# Fitting an antibody to the helices and loops of a DUF1844 protein

The site on this bacterial DUF1844 domain-containing protein poses a mixed chemical problem. Its helices expose oily phenylalanines and leucines among small polar residues, while the neighbouring loops offer prolines, glutamines and bare backbone. An antibody has to cover the nonpolar surface without stranding polar groups away from water.

Target sequence: MTDQPTTIDFSTFIFSLGSSALIYLGATPNPQTQKMEKNLDAARQNIEILDLLKEKTKGNLTEDEQKLMDNLLHSLRMNYVEAKNKEETKK

Starting antibody Fv: VH: EVQLVQSGAEVKKPGESLKISCKGSGYDSKFYSDGWVRQMPGKGLEWMGIIIAAFGFIRYSPSFQGQVTISADKSITTAYLQWSSLKASDTAMYYCARGVVGQGMEYWGQGTLVTVSS VL: DIVMTQTPLSSPVTLGQPASISCRSSQSLLLFNGYNYLSWLQQRPGQPPRLLIYDASLRASGVPDRFSGSGAGTDFTLKISRVEAEDVGVYYCMQSLQYPYTFGGGTKVEIK

The predicted pose of the binder on its target:
């Protein structure tokens, strides 16, 4: 077995953050517990981190990376608004 | 329960086109990835690529880039793998696999055998 | 590409005895979120692959507790505590940290 430097591509990195946001939005179950773990504050934090990354990487993403970032953020923010509206309606 | 059902076996000639499908059922999330895996007769597993339809994201293994097209229908319940021009070397079993975005491949289809011969 | 090296290539075992399969990755599969992007798959003869273990050590639904995964980073092990006849097949490790996803070469478990 060779020891090589750890590498990670940008898509994997933002997917890890997006997956966390999806779990906190209640949009997918946590694969480790197989349960919904809704936490809208944590979801918003993950979305804001992704938005910061989008701003800091502006002009430096490949076409595929840019499309992924835009689509991921769009979907996460829409799900956040929907989840927040449902929370307020139930109260 | 989650189920992935693939389209039936295909017998084709070199140069013909083909599109095979993988339809998922049994869960309500649309935030999943669909991967395609080739297994040549008597050989191991080869990852071909992945689509995350909810995010418009597609990535191919370098070995398959330009050789196949991965797509999904608008409802994102069905993923597709297609060839514009089959070769005899495309004879293999093709599996689809589905998992939560960013976390691998939890569910596997039954496989679609593609046979390409003169 | 992350290279997955799997040993042994073949593991003939006596029924009821343990089996151990090793998988080594060319890069760490542990991400900052605490997840090891390492899975173990089972492929019985004539059947599709089936997920056994994810996150290096977590059993998938319906997988018997005689299957256990261990390891982190670059070195991973799948153990079958007592091999049964239905465990015959080929076992693959797979990394899903980085595209392209890659598999180990497979380990054939067979009854001797």
């Amino acid at each position: 077995m060779t020891d090589q430097p750890t590498t990670i591509d940008f898509s994997t990195f933002i997917f890890s953050l997006g997956s966390s946001a999806l779990i906190y939005l209640g949009a997918t179950p946590n694969p480790q517990t197989q349960k919904m773990e809704k936490n809208l504050d944590a979801a918003r934090q993950n979305i804001e981190i992704l938005d910061l990354l989008k701003e800091k990487t502006k002009g430096n993403l490949t076409e595929d990376e840019q499309k992924l970032m835009d689509n991921l953020l769009h979907s996460l923010r829409m799900n956040y608004v929907e989840a927040k509206n449902k929370e307020e309606t139930k109260k | 329960e989650v189920q992935l059902v693939q389209s039936g076996a295909e017998v084709k000639k070199p140069g013909e086109s083909l599109k095979i499908s993988c339809k998922g059922s049994g869960y309500d999330s649309k935030f999943y990835s669909d991967g395609w895996v080739r297994q040549m007769p008597g050989k191991g597993l080869e990852w071909m690529g992945i689509i995350i339809a909810a995010f418009g994201f597609i990535r191919y293994s370098p070995s398959f880039q330009g050789q196949v097209t991965i797509s999904a229908d608008k409802s994102i319940t069905t993923a597709y793998l297609q060839w514009s021009s089959l070769k005899a070397s495309d004879t293999a079993m093709y599996y689809c696999a589905r998992g939560v975005v960013g976390q691998g491949m939890e569910y596997w289809g039954q496989g679609t055998l593609v046979t390409v011969s003169s | 590409d992350i290279v997955m090296t799997q040993t042994p290539l073949s593991s003939p075992v006596t029924l009821g005895q343990p089996a151990s399969i090793s998988c080594r990755s060319s890069q760490s599969l542990l991400l900052f979120n605490g997840y090891n992007y390492l899975s173990w798959l089972q492929q019985r003869p004539g059947q599709p692959p089936r997920l056994l273990i994810y996150d290096a050590s977590l059993r998938a639904s319906g997988v018997p507790d005689r299957f256990s995964g261990s390891g982190a980073g670059t070195d991973f092990t799948l153990k079958i505590s007592r091999v049964e006849a239905e465990d015959v097949g080929v076992y693959y490790c797979m990394q899903s940290l980085q595209y392209p996803y890659t598999f180990g070469g497979g380990t054939k478990v067979e009854i001797k």

All structures and outcomes here come from computation, and none has been measured. Numbering runs sequentially along each chain and follows no antibody scheme. Antibody residues are labelled heavy-chain or light-chain, and each round is made from and compared with the reference, the best design so far.

## Around the target helix bearing F13 and F15

Round 1 makes heavy-chain G102V/light-chain L31F, and interaction with the target is predicted to be strongly disfavoured. In the reference, the glycine only brushes target F15 and S19, and the leucine grazes target I8 and S16. The variant cannot be placed reliably on the target. Both changes add bulk, so crowding is plausible, but either could be responsible.

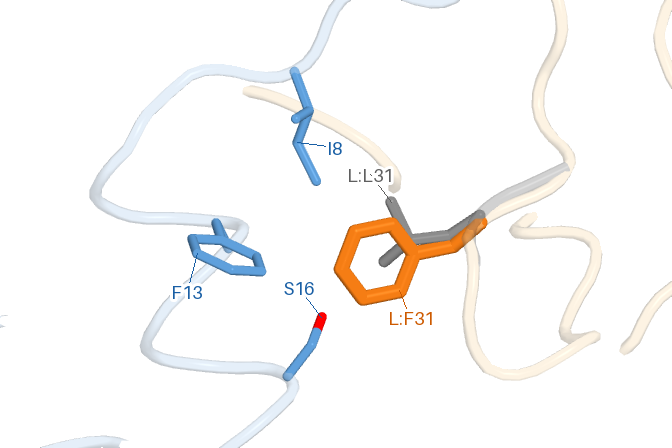
Light-chain L31F beside target I8, F13 and S16, with the old side chain gray, the new one orange and target residues blue. These views use one predicted model apiece and draw its polar contacts as dashes; the description keeps to bonds found in a majority of the models.

In round 2, light-chain F32I/Y37F renders the modelled antibody far less sticky. The original phenylalanine rests against target F13 and L17, while the tyrosine just reaches target S16. No dependable complex emerges. Losing a broad ring from an oily patch is a reasonable explanation, although the missing tyrosine hydroxyl may also matter.

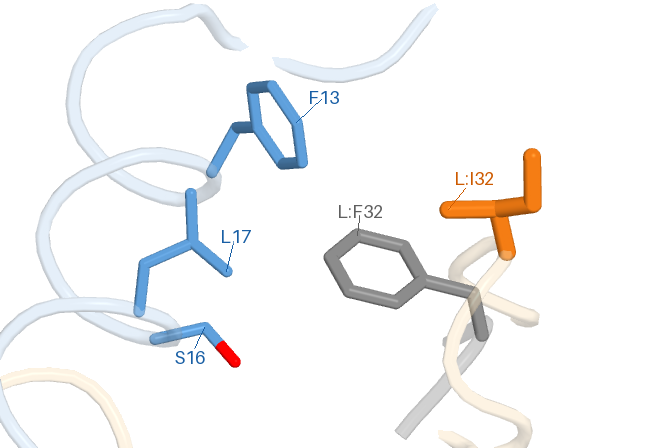
Light-chain F32I with target F13, S16 and L17.

Round 3, heavy-chain F57Y/light-chain S28T, is roughly neutral for predicted affinity and is not kept. Tyrosine preserves the ring's packing against target F15 and L68, but it no longer touches target S11, and heavy-chain R59 loses its hydrogen bond to that serine. Light-chain position 28 makes no lasting contact in either form. The contacts with target S11 therefore look expendable.

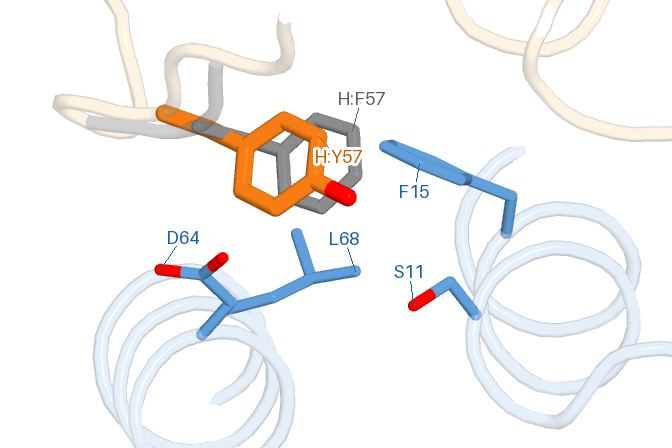
Heavy-chain F57Y with target S11, F15, D64 and L68.

## The first and second CDRs of both chains

Under heavy-chain F31Y/G56D in round 4, interaction is predicted to be favoured, and both changes enter the reference. Heavy-chain F31 lies against target L22, A27 and N79. Tyrosine keeps the first two contacts, reaches target T28 and S75, and hydrogen-bonds to N79, as suits a hydroxyl-bearing ring at the border of oily and polar surface. Heavy-chain position 56 only skims target K67 and N71 before and after. The contacts point toward the tyrosine, but the pair is not separated.

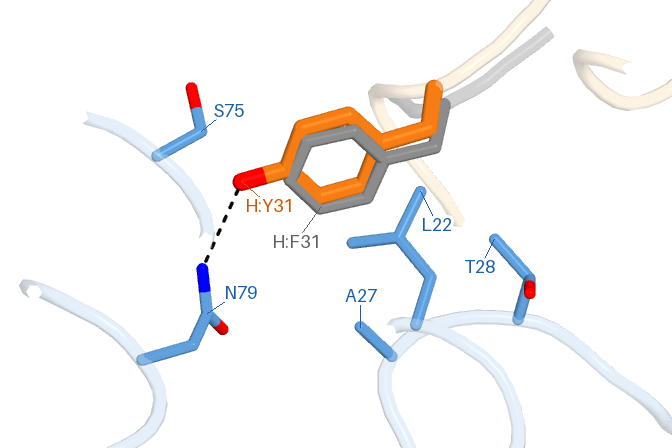
Heavy-chain F31Y with target L22, A27, T28, S75 and N79.

In round 5, heavy-chain F57I/light-chain L58I is expected to make the antibody much less sticky. The phenylalanine covers target S11, F15 and L68, and the leucine meets target Q32. The variant has no trustworthy placement. Isoleucine is also hydrophobic, but it branches next to the backbone, so its shape may be a poor match at either site.

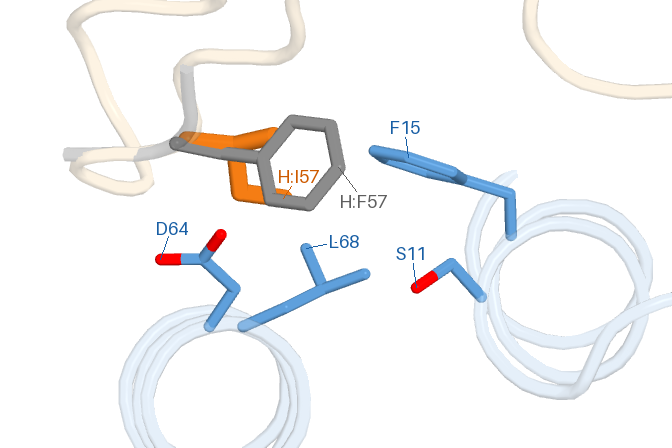
Heavy-chain I57, from F57I, laid onto the reference pose with target S11, F15, D64 and L68.

Round 6, light-chain F32N/Y35L, reduces predicted affinity. Asparagine gives up the phenylalanine's hold on target F13 and L17, and leucine trades the tyrosine's packing against target P31 for a glancing touch on Q32. Light-chain Y54 and L58 also stop packing against target P31 and Q32, respectively. Flat rings suit both oily patches and proline, so both removals may contribute.

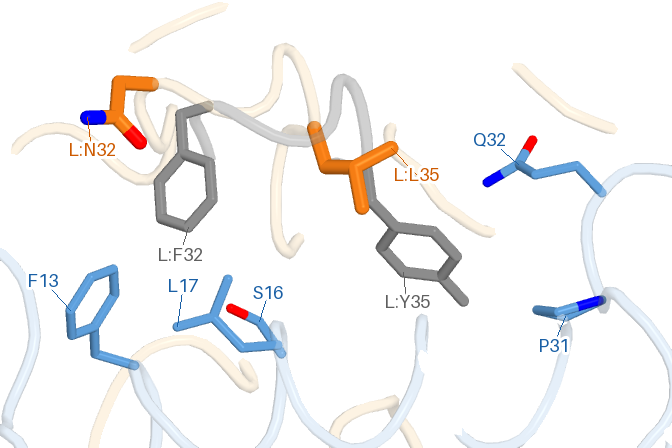
Light-chain F32N/Y35L with target F13, S16, L17, P31 and Q32.

## Heavy-chain contacts around target F15

With heavy-chain V101T in round 7, the computed interaction is heavily disfavoured. The valine sits against target F15 while its backbone hydrogen-bonds to target S19, and the variant yields no convincing complex. Threonine has nearly the same shape but replaces a methyl with a hydroxyl, suggesting that polarity is costly in this nonpolar spot.

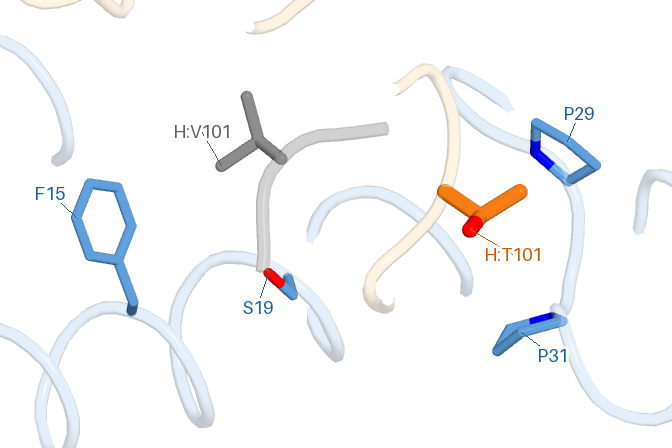
Heavy-chain V101T laid onto the reference pose with target F15, S19, P29 and P31.

In round 8, heavy-chain F55I/light-chain S61L leaves the modelled antibody far less sticky. The phenylalanine nestles among target F15, L68, N71 and L72, with a backbone hydrogen bond to N71, whereas the serine has no persistent partner. The variant's position on the target is uncertain. The lost ring is the likelier cause, though this pair cannot establish it.

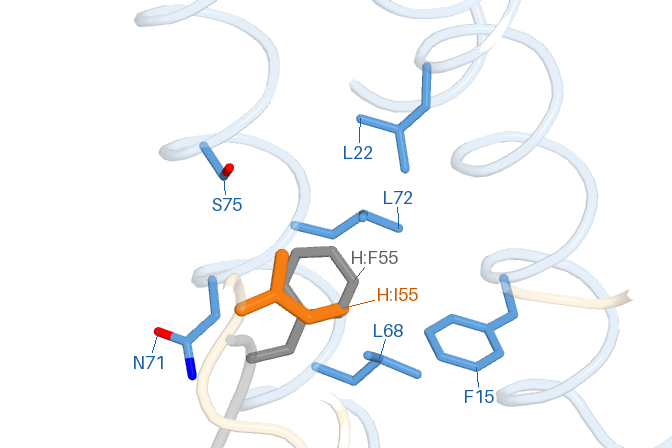
Heavy-chain F55I with target F15, L22, L68, N71, L72 and S75.

## The target's N-terminal segment

Round 9, heavy-chain R59N/light-chain Q27Y, enhances predicted affinity, and both changes are carried forward. The glutamine touches target T6 and hydrogen-bonds to the backbone of T7. Tyrosine lies along target T6, T7 and I8 and bonds to the backbone of I8, plausibly giving this segment a broader surface to settle against. The new asparagine drops the arginine's bond to target S11 and finds no stable replacement.

Elsewhere, heavy-chain V101 gains packing against target L22, light-chain L97 gains it against target T12, and light-chain Q98 bonds to the backbone of target D9. Heavy-chain Y31 and F57 and light-chain F32 lose touch with target S75, S11 and L17, respectively. This round alone cannot divide the credit between its changes.

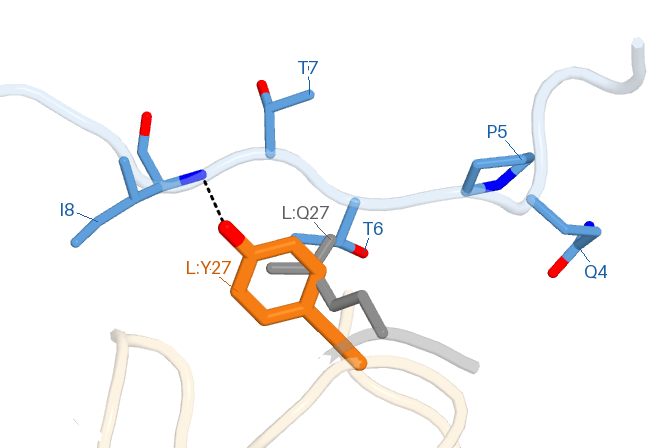
Light-chain Q27Y with target Q4, P5, T6, T7 and I8.

Under light-chain Q98F in round 10, interaction is expected to be sharply disfavoured. The glutamine hydrogen-bonds to target T12 and the backbone of T7 and D9, and packs against I8 and D9. With phenylalanine, no reliable arrangement is found. Its ring cannot replace an amide's hydrogen bonds, which probably leaves polar groups on the target unsatisfied.

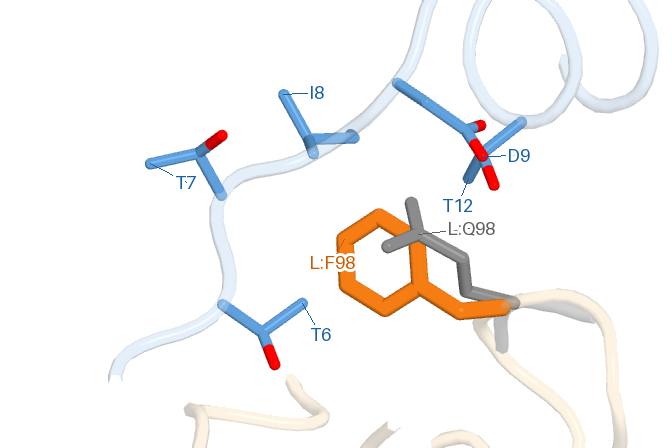
Light-chain Q98F laid onto the reference pose with target T6, T7, I8, D9 and T12.

In round 11, heavy-chain S29N/light-chain Y27P makes the antibody much less sticky in the prediction. Asparagine exchanges the serine's bond to the backbone of target A27 for packing against T28. Proline loses the tyrosine's whole grip on target T6, T7 and I8. Packing also disappears between heavy-chain V101 and target L22, light-chain L97 and target T12, and light-chain Q98 and target D9. Both changes sacrifice hydrogen bonding, so both may be costly.

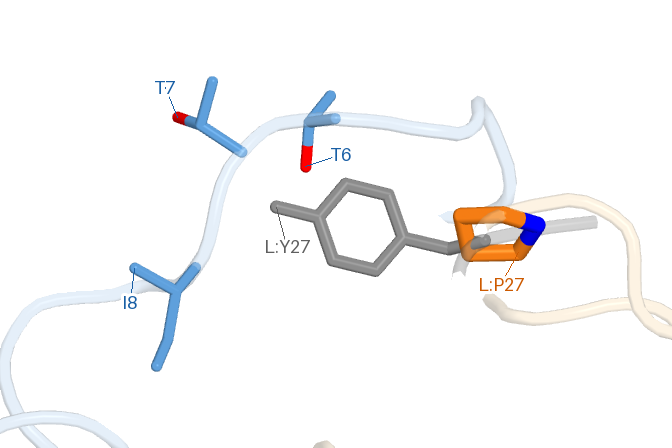
Light-chain Y27P with target T6, T7 and I8.

## The helical surface at target L22 and L72

Round 12, heavy-chain F55L, greatly reduces computed affinity. Leucine retains the backbone bond to target N71 and the packing against L72, but no longer reaches F15 or S75. Farther away, light-chain Y35 leaves target P31, light-chain Y54 loses its bond to target Q34, and light-chain Q98 shifts its packing from target D9 to T12. Together with round 8, this suggests that the position needs the ring's breadth as well as its oiliness.

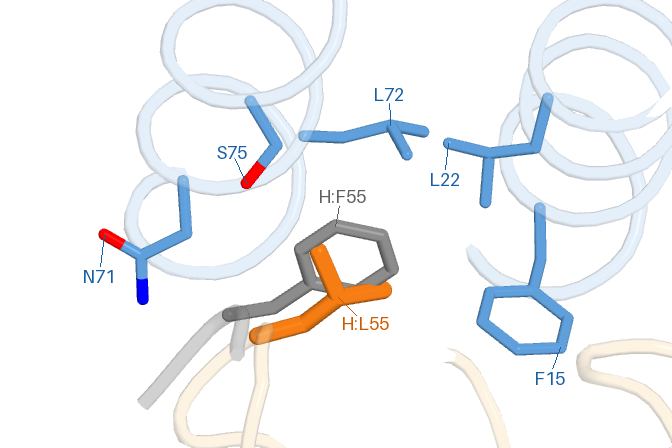
Heavy-chain F55L with target F15, L22, N71, L72 and S75.

With heavy-chain V101L in round 13, the modelled interaction is disfavoured. In the current reference, valine packs against target L22. Leucine meets target F15 instead, and heavy-chain S29 loses its bond to the backbone of target A27. Since polar threonine also fares poorly, this position appears to prefer a side chain that is both compact and nonpolar.

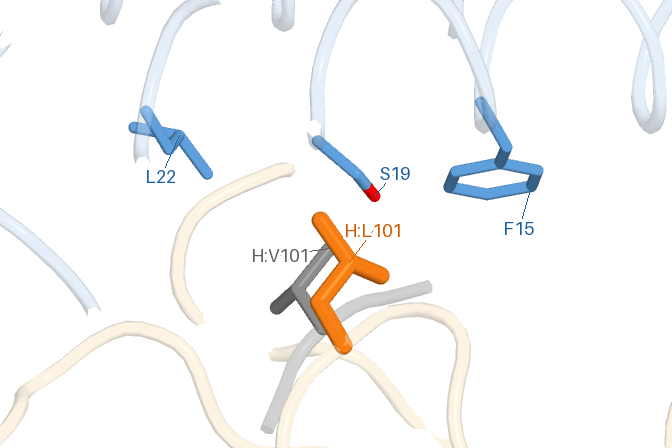
Heavy-chain V101L with target F15, S19 and L22.

## The light chain along target T6, T7 and I8

In round 14, light-chain Y27Q/L58I is predicted to render the antibody far less sticky. Glutamine hydrogen-bonds to target T7 and its backbone, but gives up the tyrosine's packing and its bond to target I8. Isoleucine still touches target Q32. Heavy-chain Y31 gains packing against target N79, while heavy-chain V101 and light-chain L97 and Q98 lose theirs against target L22, T12 and D9, respectively.

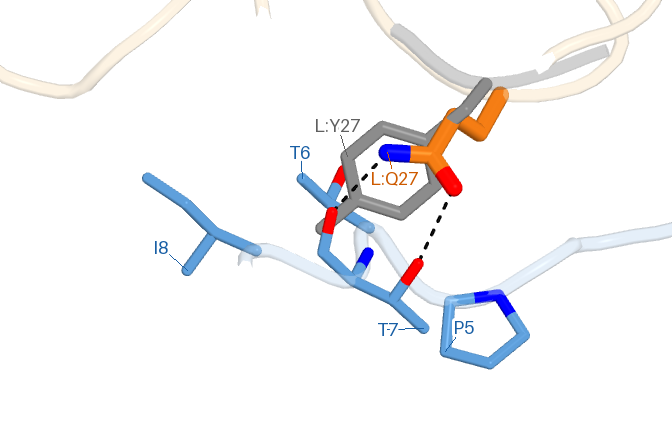
Light-chain Y27Q with target P5, T6, T7 and I8.

Round 15, light-chain Y27Q alone, reduces predicted affinity. Bonds to target T7 again replace the tyrosine's contacts, light-chain L97 stops packing against target T12, and light-chain Q98 lets go of target D9. This reversal isolates the tyrosine and supports its role in round 9. The loss is milder than in round 14, implying that light-chain L58I has a cost that its unchanged contact does not explain.

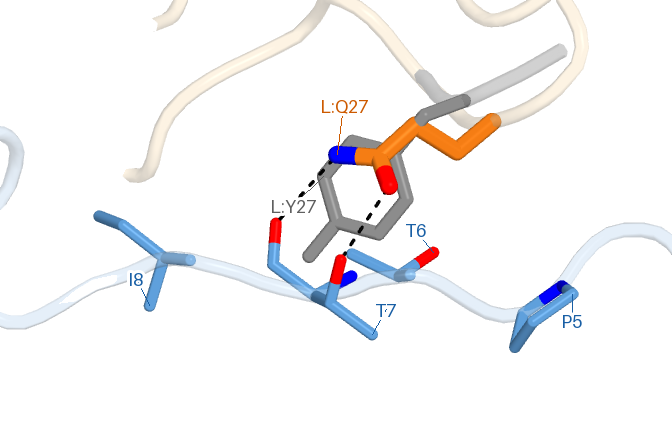
The single change light-chain Y27Q with target P5, T6, T7 and I8.

Under light-chain Y27D in round 16, the computed interaction is strongly disfavoured. Where tyrosine spans target T6 to I8, aspartate scarcely reaches T7, and light-chain Q98 loses its bonds to target T12 and the D9 backbone. Repulsion from target D9 might contribute, but the missing aromatic surface is the explanation that also fits proline and glutamine.

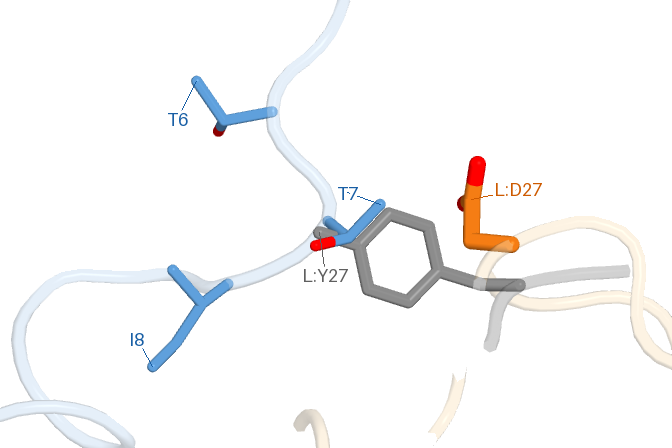
Light-chain Y27D with target T6, T7 and I8.

## The flanks at target P29 and I8

In round 17, heavy-chain V100Y makes the modelled antibody stickier and joins the reference. Valine touches target T28, while tyrosine extends over both T28 and P29. An aromatic face pairs well with a proline ring, which probably underlies the gain. Light-chain Q98 adds packing against target T12, and heavy-chain F55 loses contact with target F15, so that particular contact seems dispensable.

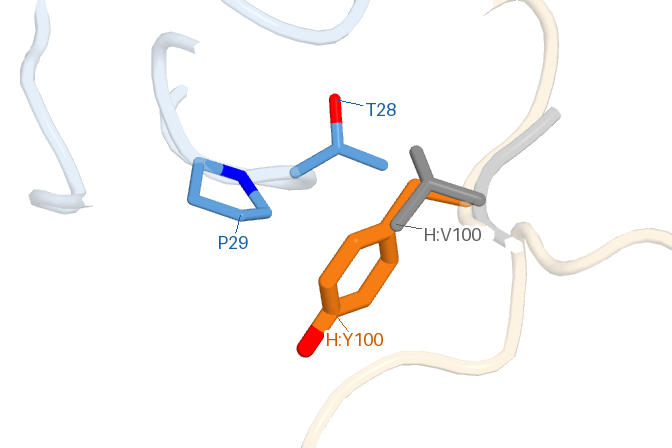
Heavy-chain V100Y with target T28 and P29.

Round 18, light-chain L31F, greatly reduces expected affinity. Leucine makes only faint contact with target I8 and S16, yet the variant cannot be positioned with any confidence. The rigid, larger ring may crowd the interface or distort its own loop. This change could be enough to explain round 1, leaving the effect of heavy-chain G102V unknown.

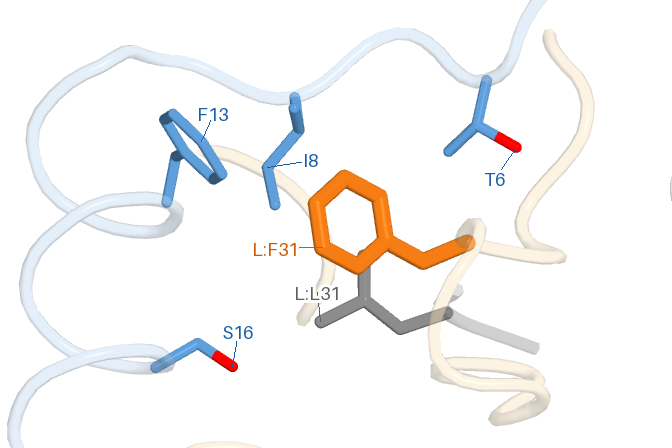
Light-chain L31F with target T6, I8, F13 and S16.

## The whole interface

The best design is the round 17 reference, which carries heavy-chain F31Y/G56D/R59N/V100Y and light-chain Q27Y. It is predicted to bind far better than the starting antibody, and its interface is modelled with confidence.

Final antibody Fv: VH: EVQLVQSGAEVKKPGESLKISCKGSGYDSKYYSDGWVRQMPGKGLEWMGIIIAAFDFINYSPSFQGQVTISADKSITTAYLQWSSLKASDTAMYYCARGYVGQGMEYWGQGTLVTVSS VL: DIVMTQTPLSSPVTLGQPASISCRSSYSLLLFNGYNYLSWLQQRPGQPPRLLIYDASLRASGVPDRFSGSGAGTDFTLKISRVEAEDVGVYYCMQSLQYPYTFGGGTKVEIK

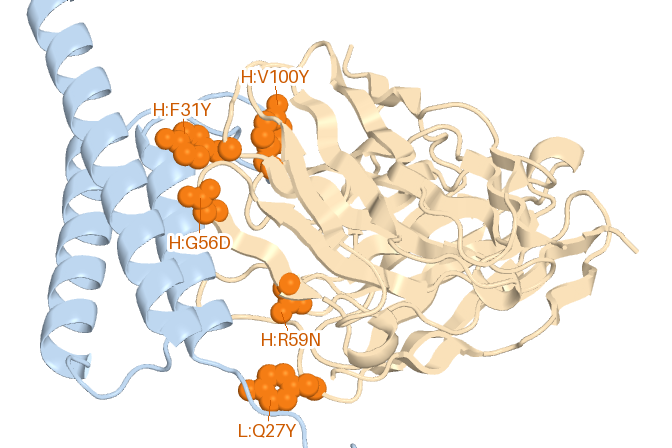
The final complex, with the target pale blue, the antibody pale orange and side chains that differ from the start as orange spheres.

For this target, the predictions favour aromatic rings on the helices: heavy-chain F55 against target N71, L72 and S75, phenylalanine or tyrosine at heavy-chain 57 against target F15 and L68, and probably light-chain F32 against target F13. Along the loops they favour tyrosine, at light-chain 27 over target T6 to I8 and at heavy-chain 100 over target T28 and P29. Heavy-chain Y31, against target L22 and A27, fits this pattern but is tested only in a pair.

Other positions appear to need smaller side chains: a compact, nonpolar valine at heavy-chain 101 beside target L22, and a hydrogen-bonding glutamine at light-chain 98 for target T7, D9 and T12. The predictions argue against replacing contact rings with aliphatic or small polar residues, adding length or polarity at heavy-chain 101, and putting phenylalanine at light-chain 31 or 98.